Minibinder design against a Bacillus cereus group DNA-binding response regulator

The binder covers a patch formed by two helices and a nearby loop of the target, a DNA-binding response regulator from the Bacillus cereus group. Aliphatic side chains lie in the middle of this patch, with polar and charged ones around them. All structures and binding outcomes here are computed, and none of the binders has been made or assayed.

Target sequence: MKRSILIIEDDLDVQEYIKEILILKHYQVDAANDGVEGIIQFQKQQYDLVLLDIDLPNLDGYNICKVIRSQSNVPIIMVTALNSENDELKAFQVGIDDYIVKPFSFEILLKRVEAVLRRVNTNLPYKLIQFEEISLNPDSFVVYINGEKKKLTTKEFEMLYIFLKNPGRVLSREFLLNEVWGLDYYGDSRVIDAYVKKLRKKLNIPYIKTVTGIGYKIDSASEV

Starting binder, 63 residues: HHEEEEEEEEKKKELERLHAELYEVIEKYEEEMEENGGETSPEAEKLKKMIAELIIKIAKFFQ

A model of the two together, with the target as the first chain:
Amino acid sequence: MKRSILIIEDDLDVQEYIKEILILKHYQVDAANDGVEGIIQFQKQQYDLVLLDIDLPNLDGYNICKVIRSQSNVPIIMVTALNSENDELKAFQVGIDDYIVKPFSFEILLKRVEAVLRRVNTNLPYKLIQFEEISLNPDSFVVYINGEKKKLTTKEFEMLYIFLKNPGRVLSREFLLNEVWGLDYYGDSRVIDAYVKKLRKKLNIPYIKTVTGIGYKIDSASEV
Amino acid sequence: HHEEEEEEEEKKKELERLHAELYEVIEKYEEEMEENGGETSPEAEKLKKMIAELIIKIAKFFQ
């Protein structure tokens, strides 16, 4: 039996992008273009997950989340343009299970969906990503350095995750932009330099290395 | 503590009433859409606004 997902998103390009990815991974997907239609669809059947845009026309996604929570414990992933710790706290106060910051990549979307669905199934083990003193839990969005929890914003976490999935590989700024923000991001690739600087400072690790003229890599090779 | 229990029971009853009304208005909306071949109408738009108002009322219980 396929897992069923409801998407509530008014941006048709974002909606179709999410739908195509999830269908390729064998999910059953329904979509609604606004919050009212989302609630109508939610009443018709049970879903295993709801992807909810916070910036819906006429009704904000927080109101939709509250109505769903009044009736159900279904996992909710909020999709938002907001990227601050205060915005993250506000989202979790309304009872969401996870969030995705726009713009996002195929890999980030699938990882979030898989993590939330895995947490509902308590029999599935989670995977820690280990690299030297770094421990990253992609299911809970937590990073530890030598056992000490480190506080990262969502995009900082996602960039570290992409590095840890590609150890030793030199990643160009364009590659990092596409993997974290997705192909539709029109911003300056120099933002990558700012995020690498933030990661180096917050984590206080020597492993994210600059490869001049090419990009960045995460590597424990002390000989280089 | 009895007053807190009575307030919670009244809140629960009102929330149940709002959910029942929401369900009823949704059914009317879907009937109107079906009668119009899946296309909107002035009555369907009115019902959709009522649904939005009920969503807001229900959401206020969780502030």
């Amino acid at each position: 039996m396929k897992r069923s997902i409801l998407i509530i998103e008014d941006d048709l390009d974002v909606q179709e992008y999410i739908k195509e990815i999830l269908i390729l991974k064998h999910y059953q997907v329904d979509a609604a273009n606004d919050g009212v239609e989302g609630i109508i669809q939610f009443q018709k059947q049970q879903y295993d997950l709801v992807l909810l845009d916070i910036d819906l026309p006429n009704l904000d996604g927080y109101n939709i989340c509250k109505v769903i929570r009044s009736q159900s414990n279904v996992p909710i992933i909020m999709v938002t343009a907001l990227n601050s710790e205060n915005d993250e706290l506000k989202a979790f106060q309304v009872g969401i299970d996870d969030y995705i910051v726009k713009p996002f990549s195929f890999e980030i979307l699938l990882k979030r969906v898989e993590a939330v669905l895995r947490r509902v199934n308590t029999n599935l083990p989670y995977k820690l990503i280990q690299f030297e003193e770094i421990s990253l839990n992609p299911d809970s969005f937590v990073v530890y350095i030598n056992g000490e929890k480190k506080k990262l914003t969502t995009k900082e976490f996602e960039m570290l995750y992409i590095f840890l999935k590609n150890p030793g590989r030199v990643l160009s700024r364009e590659f990092l932009l596409n993997e974290v923000w997705g192909l539709d991001y029109y911003g300056d690739s120099r933002v990558i330099d700012a995020y690498v600087k933030k990661l180096r400072k917050k984590l206080n690790i020597p492993y994210i290395k600059t490869v001049t003229g090419i990009g960045y890599k995460i590597d424990s090779a002390s000989e280089v | 503590h009895h007053e807190e229990e009575e307030e919670e029971e009244e809140k629960k009853k009102e929330l149940e009433r709002l959910h029942a009304e929401l369900y009823e208005v949704i059914e009317k909306y879907e009937e109107e859409m079906e009668e119009n071949g899946g296309e909107t109408s002035p009555e369907a738009e009115k019902l959709k606004k009522m649904i939005a108002e009920l969503i807001i009322k229900i959401a206020k219980f969780f502030q």

The binder has two helices. From the first, His19 hydrogen-bonds to target Ser70 and Gln71, while Ile26, Tyr29 and Glu30 gather around target Ile40. The second helix runs across target Val36, Leu59 and Val67. Each mutant is compared with the working design, which begins as this sequence and is replaced only by a mutant predicted to be better.

1. The L22S+I55A+F62V mutation is predicted to compromise affinity for the target. Binder Ile55 reaches target Val36, Ile39, Leu59, Asn63, Ile64 and Val67, whereas alanine keeps only Leu59, probably leaving a gap in the hydrophobic center. Binder Ser22 gives up leucine's faint contacts, Val62 loses target Ser70, and Lys48 loses its salt bridge to target Glu37.

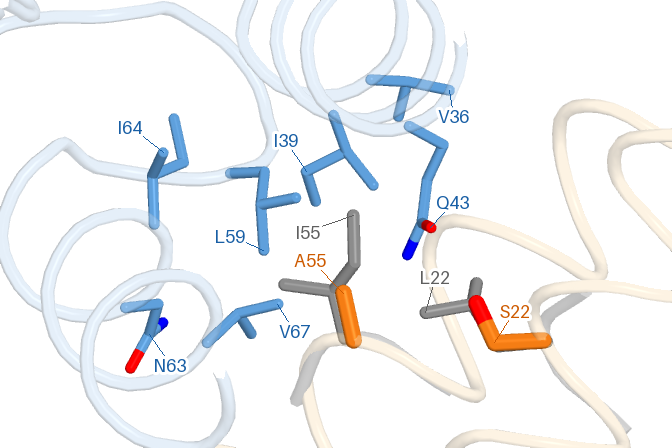
I55A and L22S near target Val36, Ile39, Leu59 and Val67, with old side chains in gray, new ones in orange and target residues in blue. The close-ups each come from a single predicted structure, whose polar contacts are dashed; the discussion ignores those that don't recur across predictions.

2. Within the binder, I51A+A59Q+Q63F sharply decreases predicted affinity. The mutant cannot be placed reliably on the target, so its contacts are unknown. In the working design, Ile51 covers target Val36 and Ile40, and Ala59 sits against target Asn63 and Lys66. Removing nonpolar bulk from the first site or adding a long polar group to the second could each be costly.

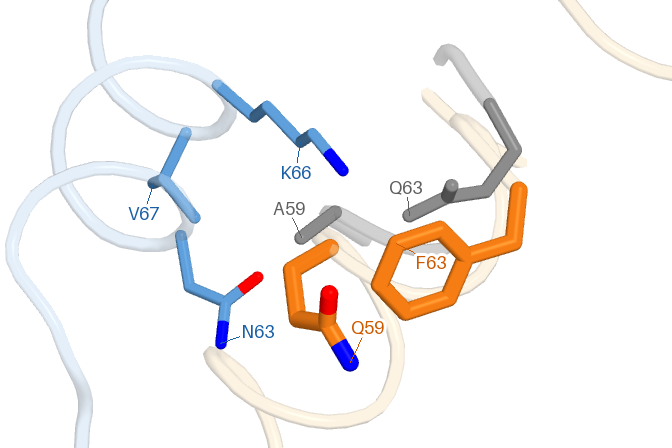
A59Q and Q63F beside target Asn63, Lys66 and Val67.

3. The interface after I51Q+I56R+Q63E is plausibly far less stable, and again no dependable binding mode emerges. Binder Ile51 and Ile56 both rest on aliphatic target residues, the latter on Leu59. Glutamine and arginine would bring groups that need water or hydrogen-bond partners to a surface offering little of either.

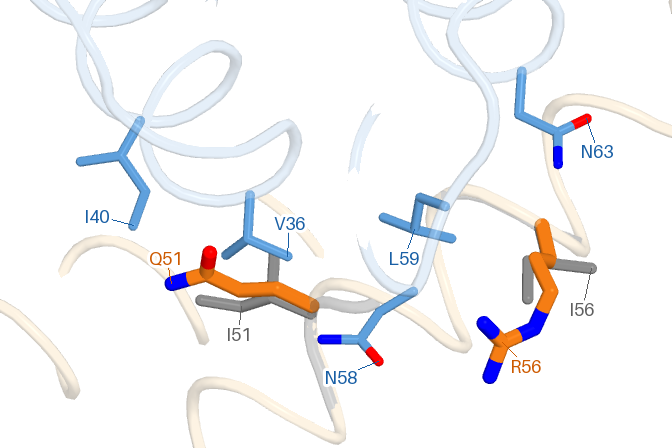
I51Q and I56R with target Val36, Ile40 and Leu59.

4. The binder with H19T+I55V+A59E is predicted to underperform the working design by a wide margin, and its position on the target is uncertain. Threonine may be too short to make the hydrogen bonds of binder His19 to target Ser70 and Gln71. Valine trims the central side chain at binder position 55, and glutamate adds a charge close by. Their separate costs cannot be told apart.

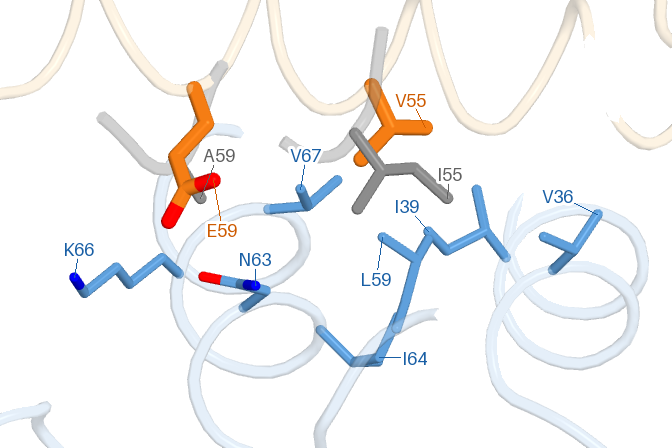
I55V and A59E among target Val36, Ile39, Leu59, Asn63 and Lys66.

5. In the models, I51N+I55T+A59D appears to compromise binding severely, leaving no trustworthy complex. Three nonpolar residues on the contact face of the binder's second helix become polar or charged. They would probably cover target Val36, Ile40 and Leu59 poorly, and all three replacements are also less favorable in a helix.

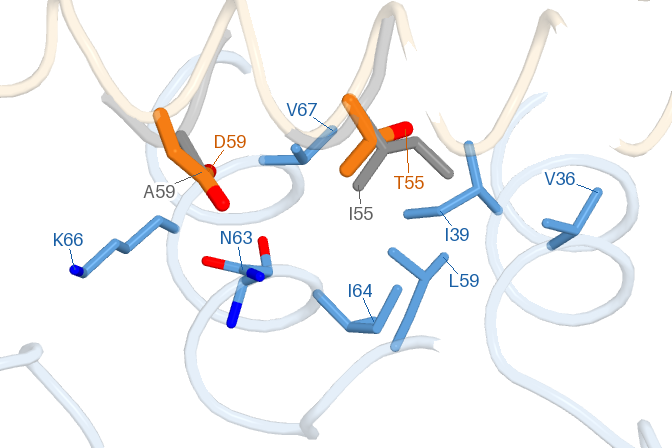
I55T and A59D near target Val36, Leu59, Asn63 and Val67.

6. The likely effect of L22M+E30H+A59T is that predicted binding gets weaker. Binder Met22 gains a firmer contact with target Ile39, but His30 loses glutamate's salt bridge to target Lys44 and its contact with Ile40. Binder Thr59 keeps target Asn63 without Lys66. The unchanged binder Ile55 also loses target Asn63, Ile64 and Val67, which suggests looser packing at the center. The starting sequence remains the working design.

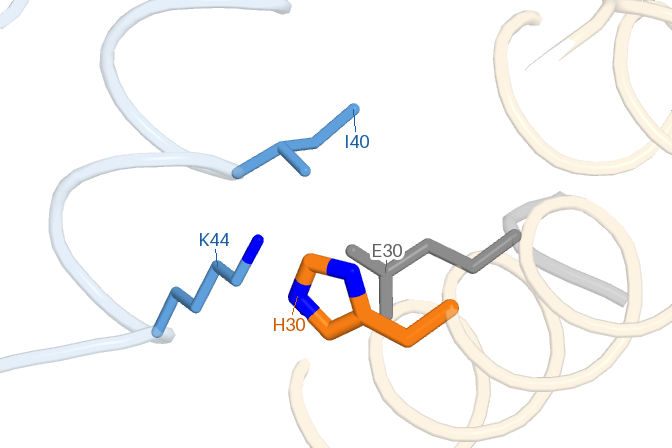
E30H next to target Ile40 and Lys44.

7. The Y23R+F62P+Q63Y mutation is predicted to boost affinity. The contacts do not explain why. Binder Arg23 only brushes target Gln43, Tyr63 only brushes target Lys66 and Ser70, and Pro62 abandons the phenylalanine's contacts with that same pair. Proline may help by restricting the binder's tail, although it is not tested alone. This mutant becomes the working design.

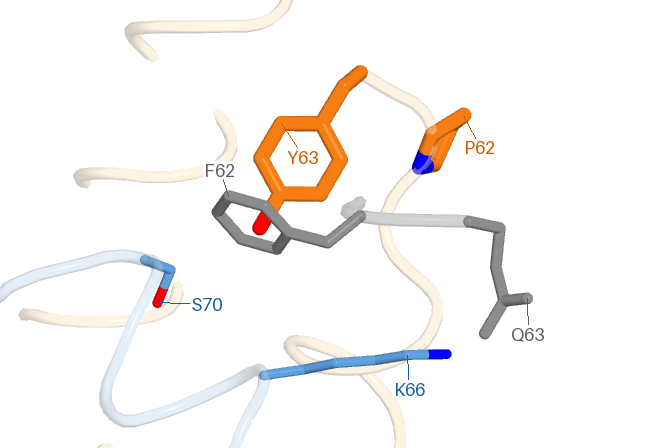
F62P and Q63Y beside target Lys66 and Ser70.

8. Within the binder, H19N+A52E+I55M increases predicted affinity. Asn19 hydrogen-bonds to the side chains of target Ser70 and Gln71 and to the Ser70 backbone, a fuller network than histidine makes in the working design. Its amide can both donate and accept, which suits this polar edge. Flexible binder Met55 keeps target Val36, Ile39, Leu59 and Val67, though not Ile64, and Glu52 meets target Val36 where alanine met Leu59. Elsewhere, binder Ile26 gains target Gln43 and Lys48 loses its salt bridge to target Asp34. All three changes are carried forward.

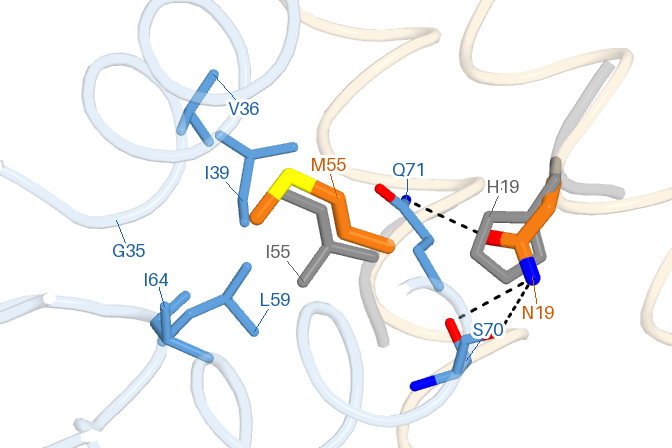
I55M and H19N with target Val36, Ile39, Leu59, Ser70 and Gln71.

9. The interface after H2S+K28M+P62F is plausibly less stable in the prediction. Binder positions 2 and 28 make no lasting target contact before or after, while Phe62 regains target Lys66 and Ser70. Added contact is therefore no guarantee of a better design. The result agrees with mutant 7 in suggesting a preference for proline at binder position 62, though the other changes could contribute.

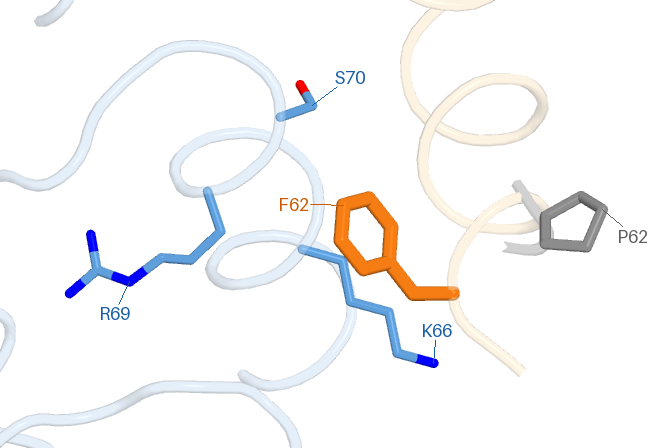
P62F near target Lys66, Arg69 and Ser70.

10. The binder with N19K+I26L+I51H is predicted to fall far behind the working design and has no reliable placement. Lysine cannot reproduce the donor and acceptor pairing of binder Asn19 with target Ser70 and Gln71. Leucine reshapes the side chain lying against target Ile40 and Gln43, and histidine puts a polar ring by target Val36 and Ile40. Every mutant so far that replaces binder Ile51 fares very badly, always alongside other changes.

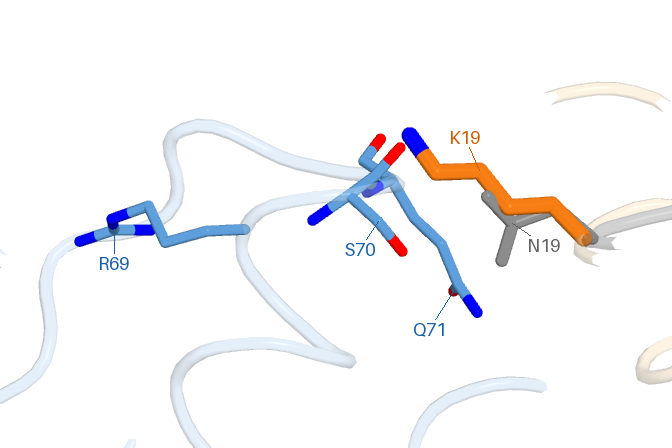
N19K next to target Arg69, Ser70 and Gln71.

11. As modelled, L22T+M55Y+A59W appears to harm binding greatly, and no convincing complex forms. Binder Met55 fits among target Val36, Ile39, Leu59 and Val67, with Ala59 a helical turn away against target Asn63. Two rigid aromatic rings probably overfill this space. Binder Leu22 has only glancing contacts to lose.

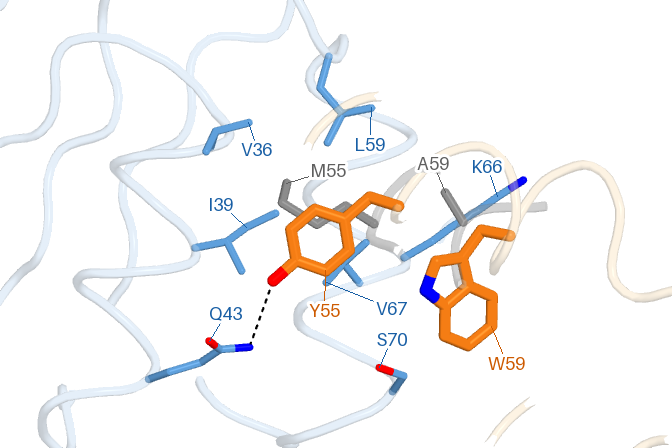
M55Y and A59W among target Val36, Ile39, Leu59, Lys66 and Val67.

12. The likely effect of R23Q+E30Q+Y63W is that predicted binding gets neither stronger nor weaker. Binder Gln30 loses the salt bridge to target Lys44 and only grazes that residue and Ile40. Binder Gln23 stays as marginal as arginine, while Trp63 settles against target Ser70 and Lys48 adds contact with target Glu37. The lost salt bridge is either of modest value or offset by these gains. The working design is unchanged.

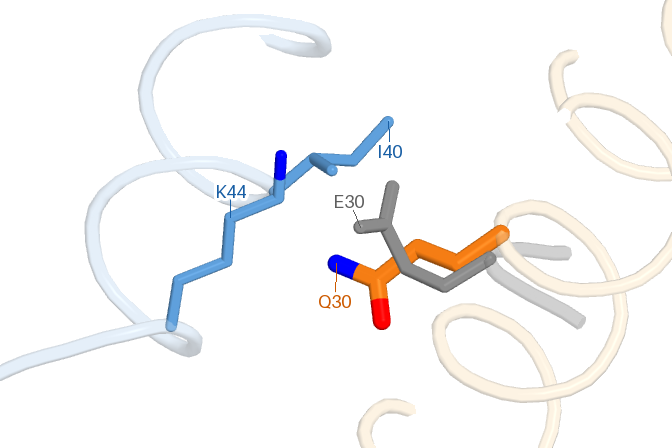
E30Q beside target Ile40 and Lys44.

13. The E27D+K48E+A59I mutation is predicted to lower affinity. Binder Ile59 extends alanine's contact with target Asn63 to Leu59 and Val67, while binder Ile56 loses target Leu59. Binder Glu48 draws back from target Val36 and puts a negative charge near target Asp34 and Glu37, where lysine is complementary. That repulsion is a reasonable suspect, especially as binder position 27 stays clear of the target.

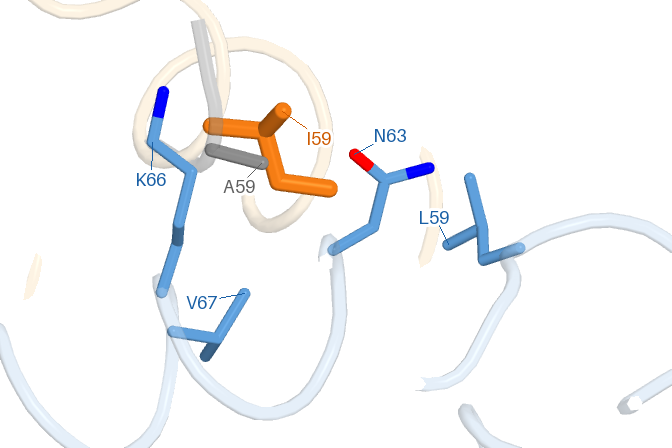
A59I with target Leu59, Asn63, Lys66 and Val67.

14. Within the binder, L15T+R23Y+E30R leaves predicted affinity about the same. Arg30 trades the salt bridge for a hydrogen bond to the backbone of target Ile40 and still lies along Lys44, so an acid is apparently not essential here. Binder Thr15 loosens leucine's contact with target Ser70, Tyr23 stays peripheral, and Tyr63 picks up target Arg69 and Val94. Gains and losses may cancel, and the changes are not kept.

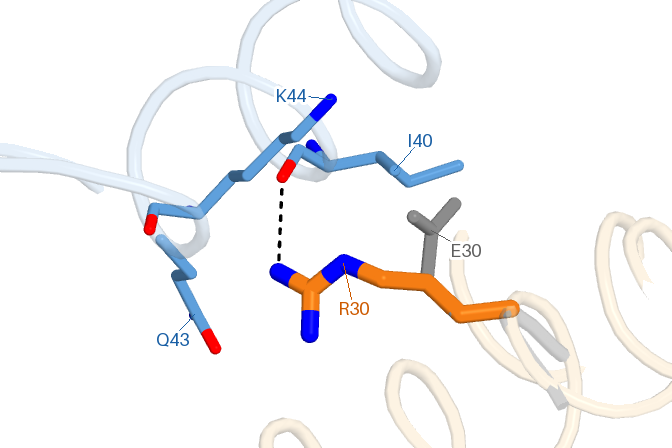
E30R near target Ile40, Gln43 and Lys44.

15. The interface after H2S+A59I+Y63N is plausibly more stable in the prediction. Binder Ile59 again reaches target Leu59, Asn63 and Val67 as Ile56 loses its contact, and this time it adds a backbone hydrogen bond to target Lys66. Binder Ser2 stays off the target, and binder Asn63 only skims target Lys66. Isoleucine probably extends the hydrophobic center, which would imply that the loss in mutant 13 comes from its companion changes. This mutant is the new working design.

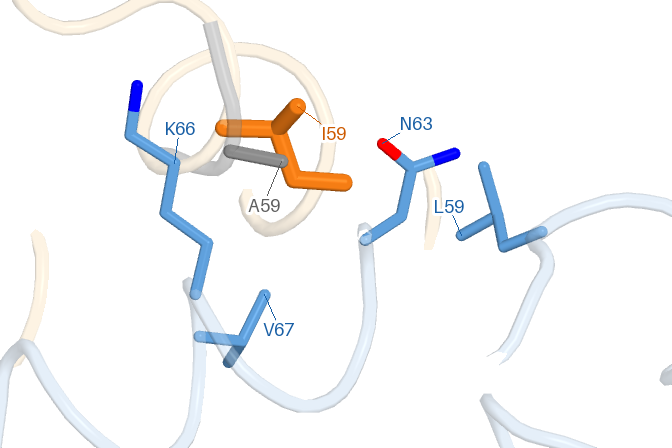
A59I against target Leu59, Asn63, Lys66 and Val67.

16. The binder with Y29W+E52I+F61D is predicted to do far worse than the working design. Binder Trp29 and Ile52 keep their predecessors' partners, target Ile40 and Val36, and Asp61 loses only a faint contact with target Lys66. The clearer losses lie elsewhere: the salt bridge from binder Lys48 to target Glu37 and the backbone hydrogen bond from binder Ile59 to target Lys66. The second helix may sit less well, but the contacts only partly explain so large a drop.

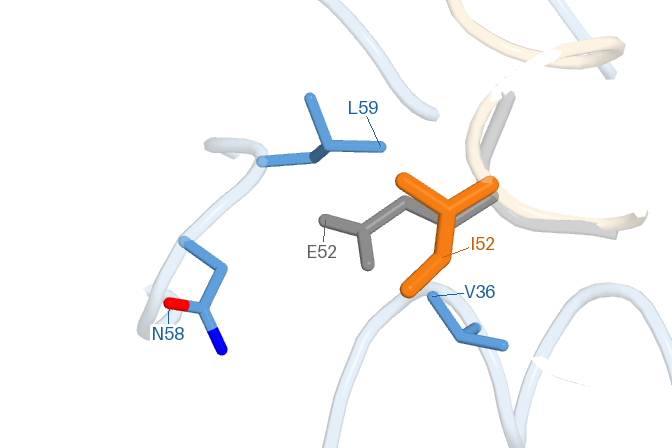
E52I beside target Val36, Asn58 and Leu59.

17. By prediction, N19A+I26Y+E30D appears to compromise binding badly, and the binder takes up a different position. Binder Ala19 now lies on target Ile40, with the hydrogen bonds to Ser70 and Gln71 gone. Binder Tyr26 moves from target Ile40 and Gln43 to Asn58 and Leu59, and Asp30 makes no lasting contact. Losing a polar anchor while enlarging a packed side chain may be what dislodges the first helix.

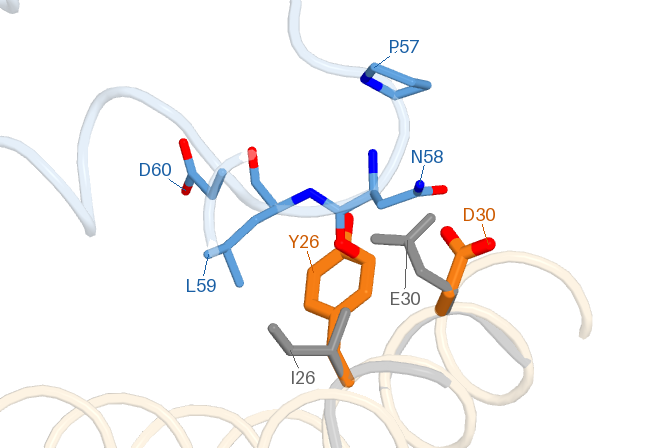
I26Y and E30D with target Pro57, Asn58, Leu59 and Asp60.

18. The likely effect of E30K+E52R+I56L is that predicted binding gets weaker. Binder Lys30 still touches target Lys44 but loses both the salt bridge and target Ile40. Like charges may contribute, although arginine is tolerated here in mutant 14, perhaps through its backbone hydrogen bond. Binder Arg52 keeps target Val36, Leu56 remains marginal at target Leu59, and binder Ile59 loses its hydrogen bond to target Lys66. The changes are not kept.

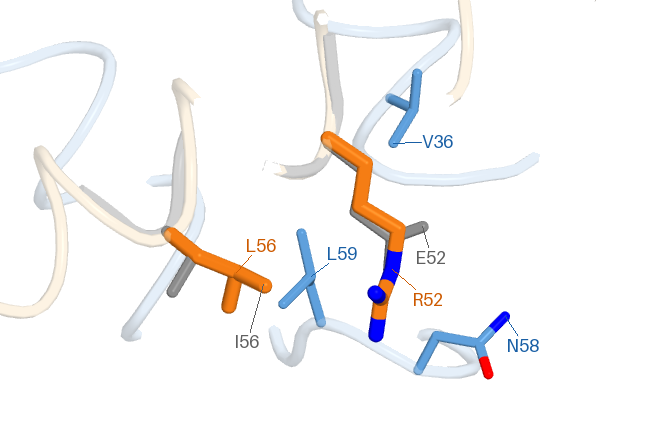
E52R and I56L near target Val36, Asn58 and Leu59.

The best design overall is mutant 15, which is predicted to bind far better than the start and has a confidently modelled interface. It accumulates the changes from mutants 7, 8 and 15, amounting to H2S+H19N+Y23R+A52E+I55M+A59I+F62P+Q63N.

Final binder: HSEEEEEEEEKKKELERLNAELREVIEKYEEEMEENGGETSPEAEKLKKMIEELMIKIIKFPN

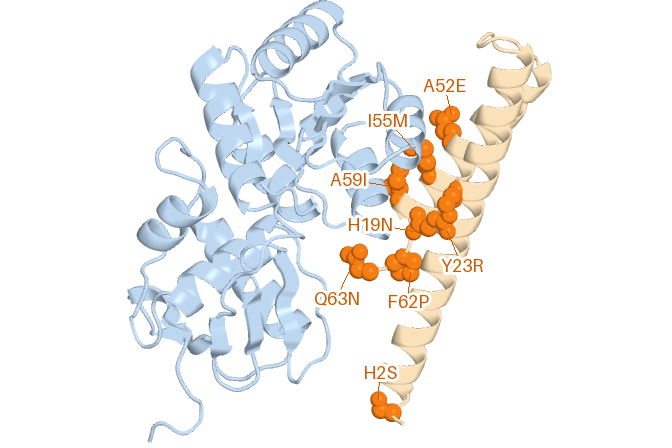
The whole final complex, with the target in pale blue, the binder in pale orange and the side chains that differ from the start as orange spheres.

Because every mutant combines changes, the preferences at single positions are inferences. The predictions favor a continuous nonpolar face over target Val36, Ile39, Ile40, Leu59 and Val67. Binder Ile51, Met55, Ile58 and Ile59 supply it from the second helix, and Ile26 and Tyr29 cover target Ile40 from the first. Medium-sized aliphatic side chains suit the center. Mutants that shrink binder position 51 or 55, put polar groups at 51, 55 or 59, or put aromatic rings at 26, 55 or 59 are all predicted to bind less well.

At the rim, the predictions favor asparagine at binder position 19 to hydrogen-bond with target Ser70 and Gln71, and lysine rather than an acid at position 48, facing target Glu37. Binder Glu30 pairs with target Lys44, although glutamine and arginine appear tolerable. Glutamate at binder position 52 and proline at 62 accompany the better designs, for reasons the contacts leave unclear, while positions 23 and 63 accept varied side chains. Extra bulk or contact in the binder's tail brings no dependable predicted gain.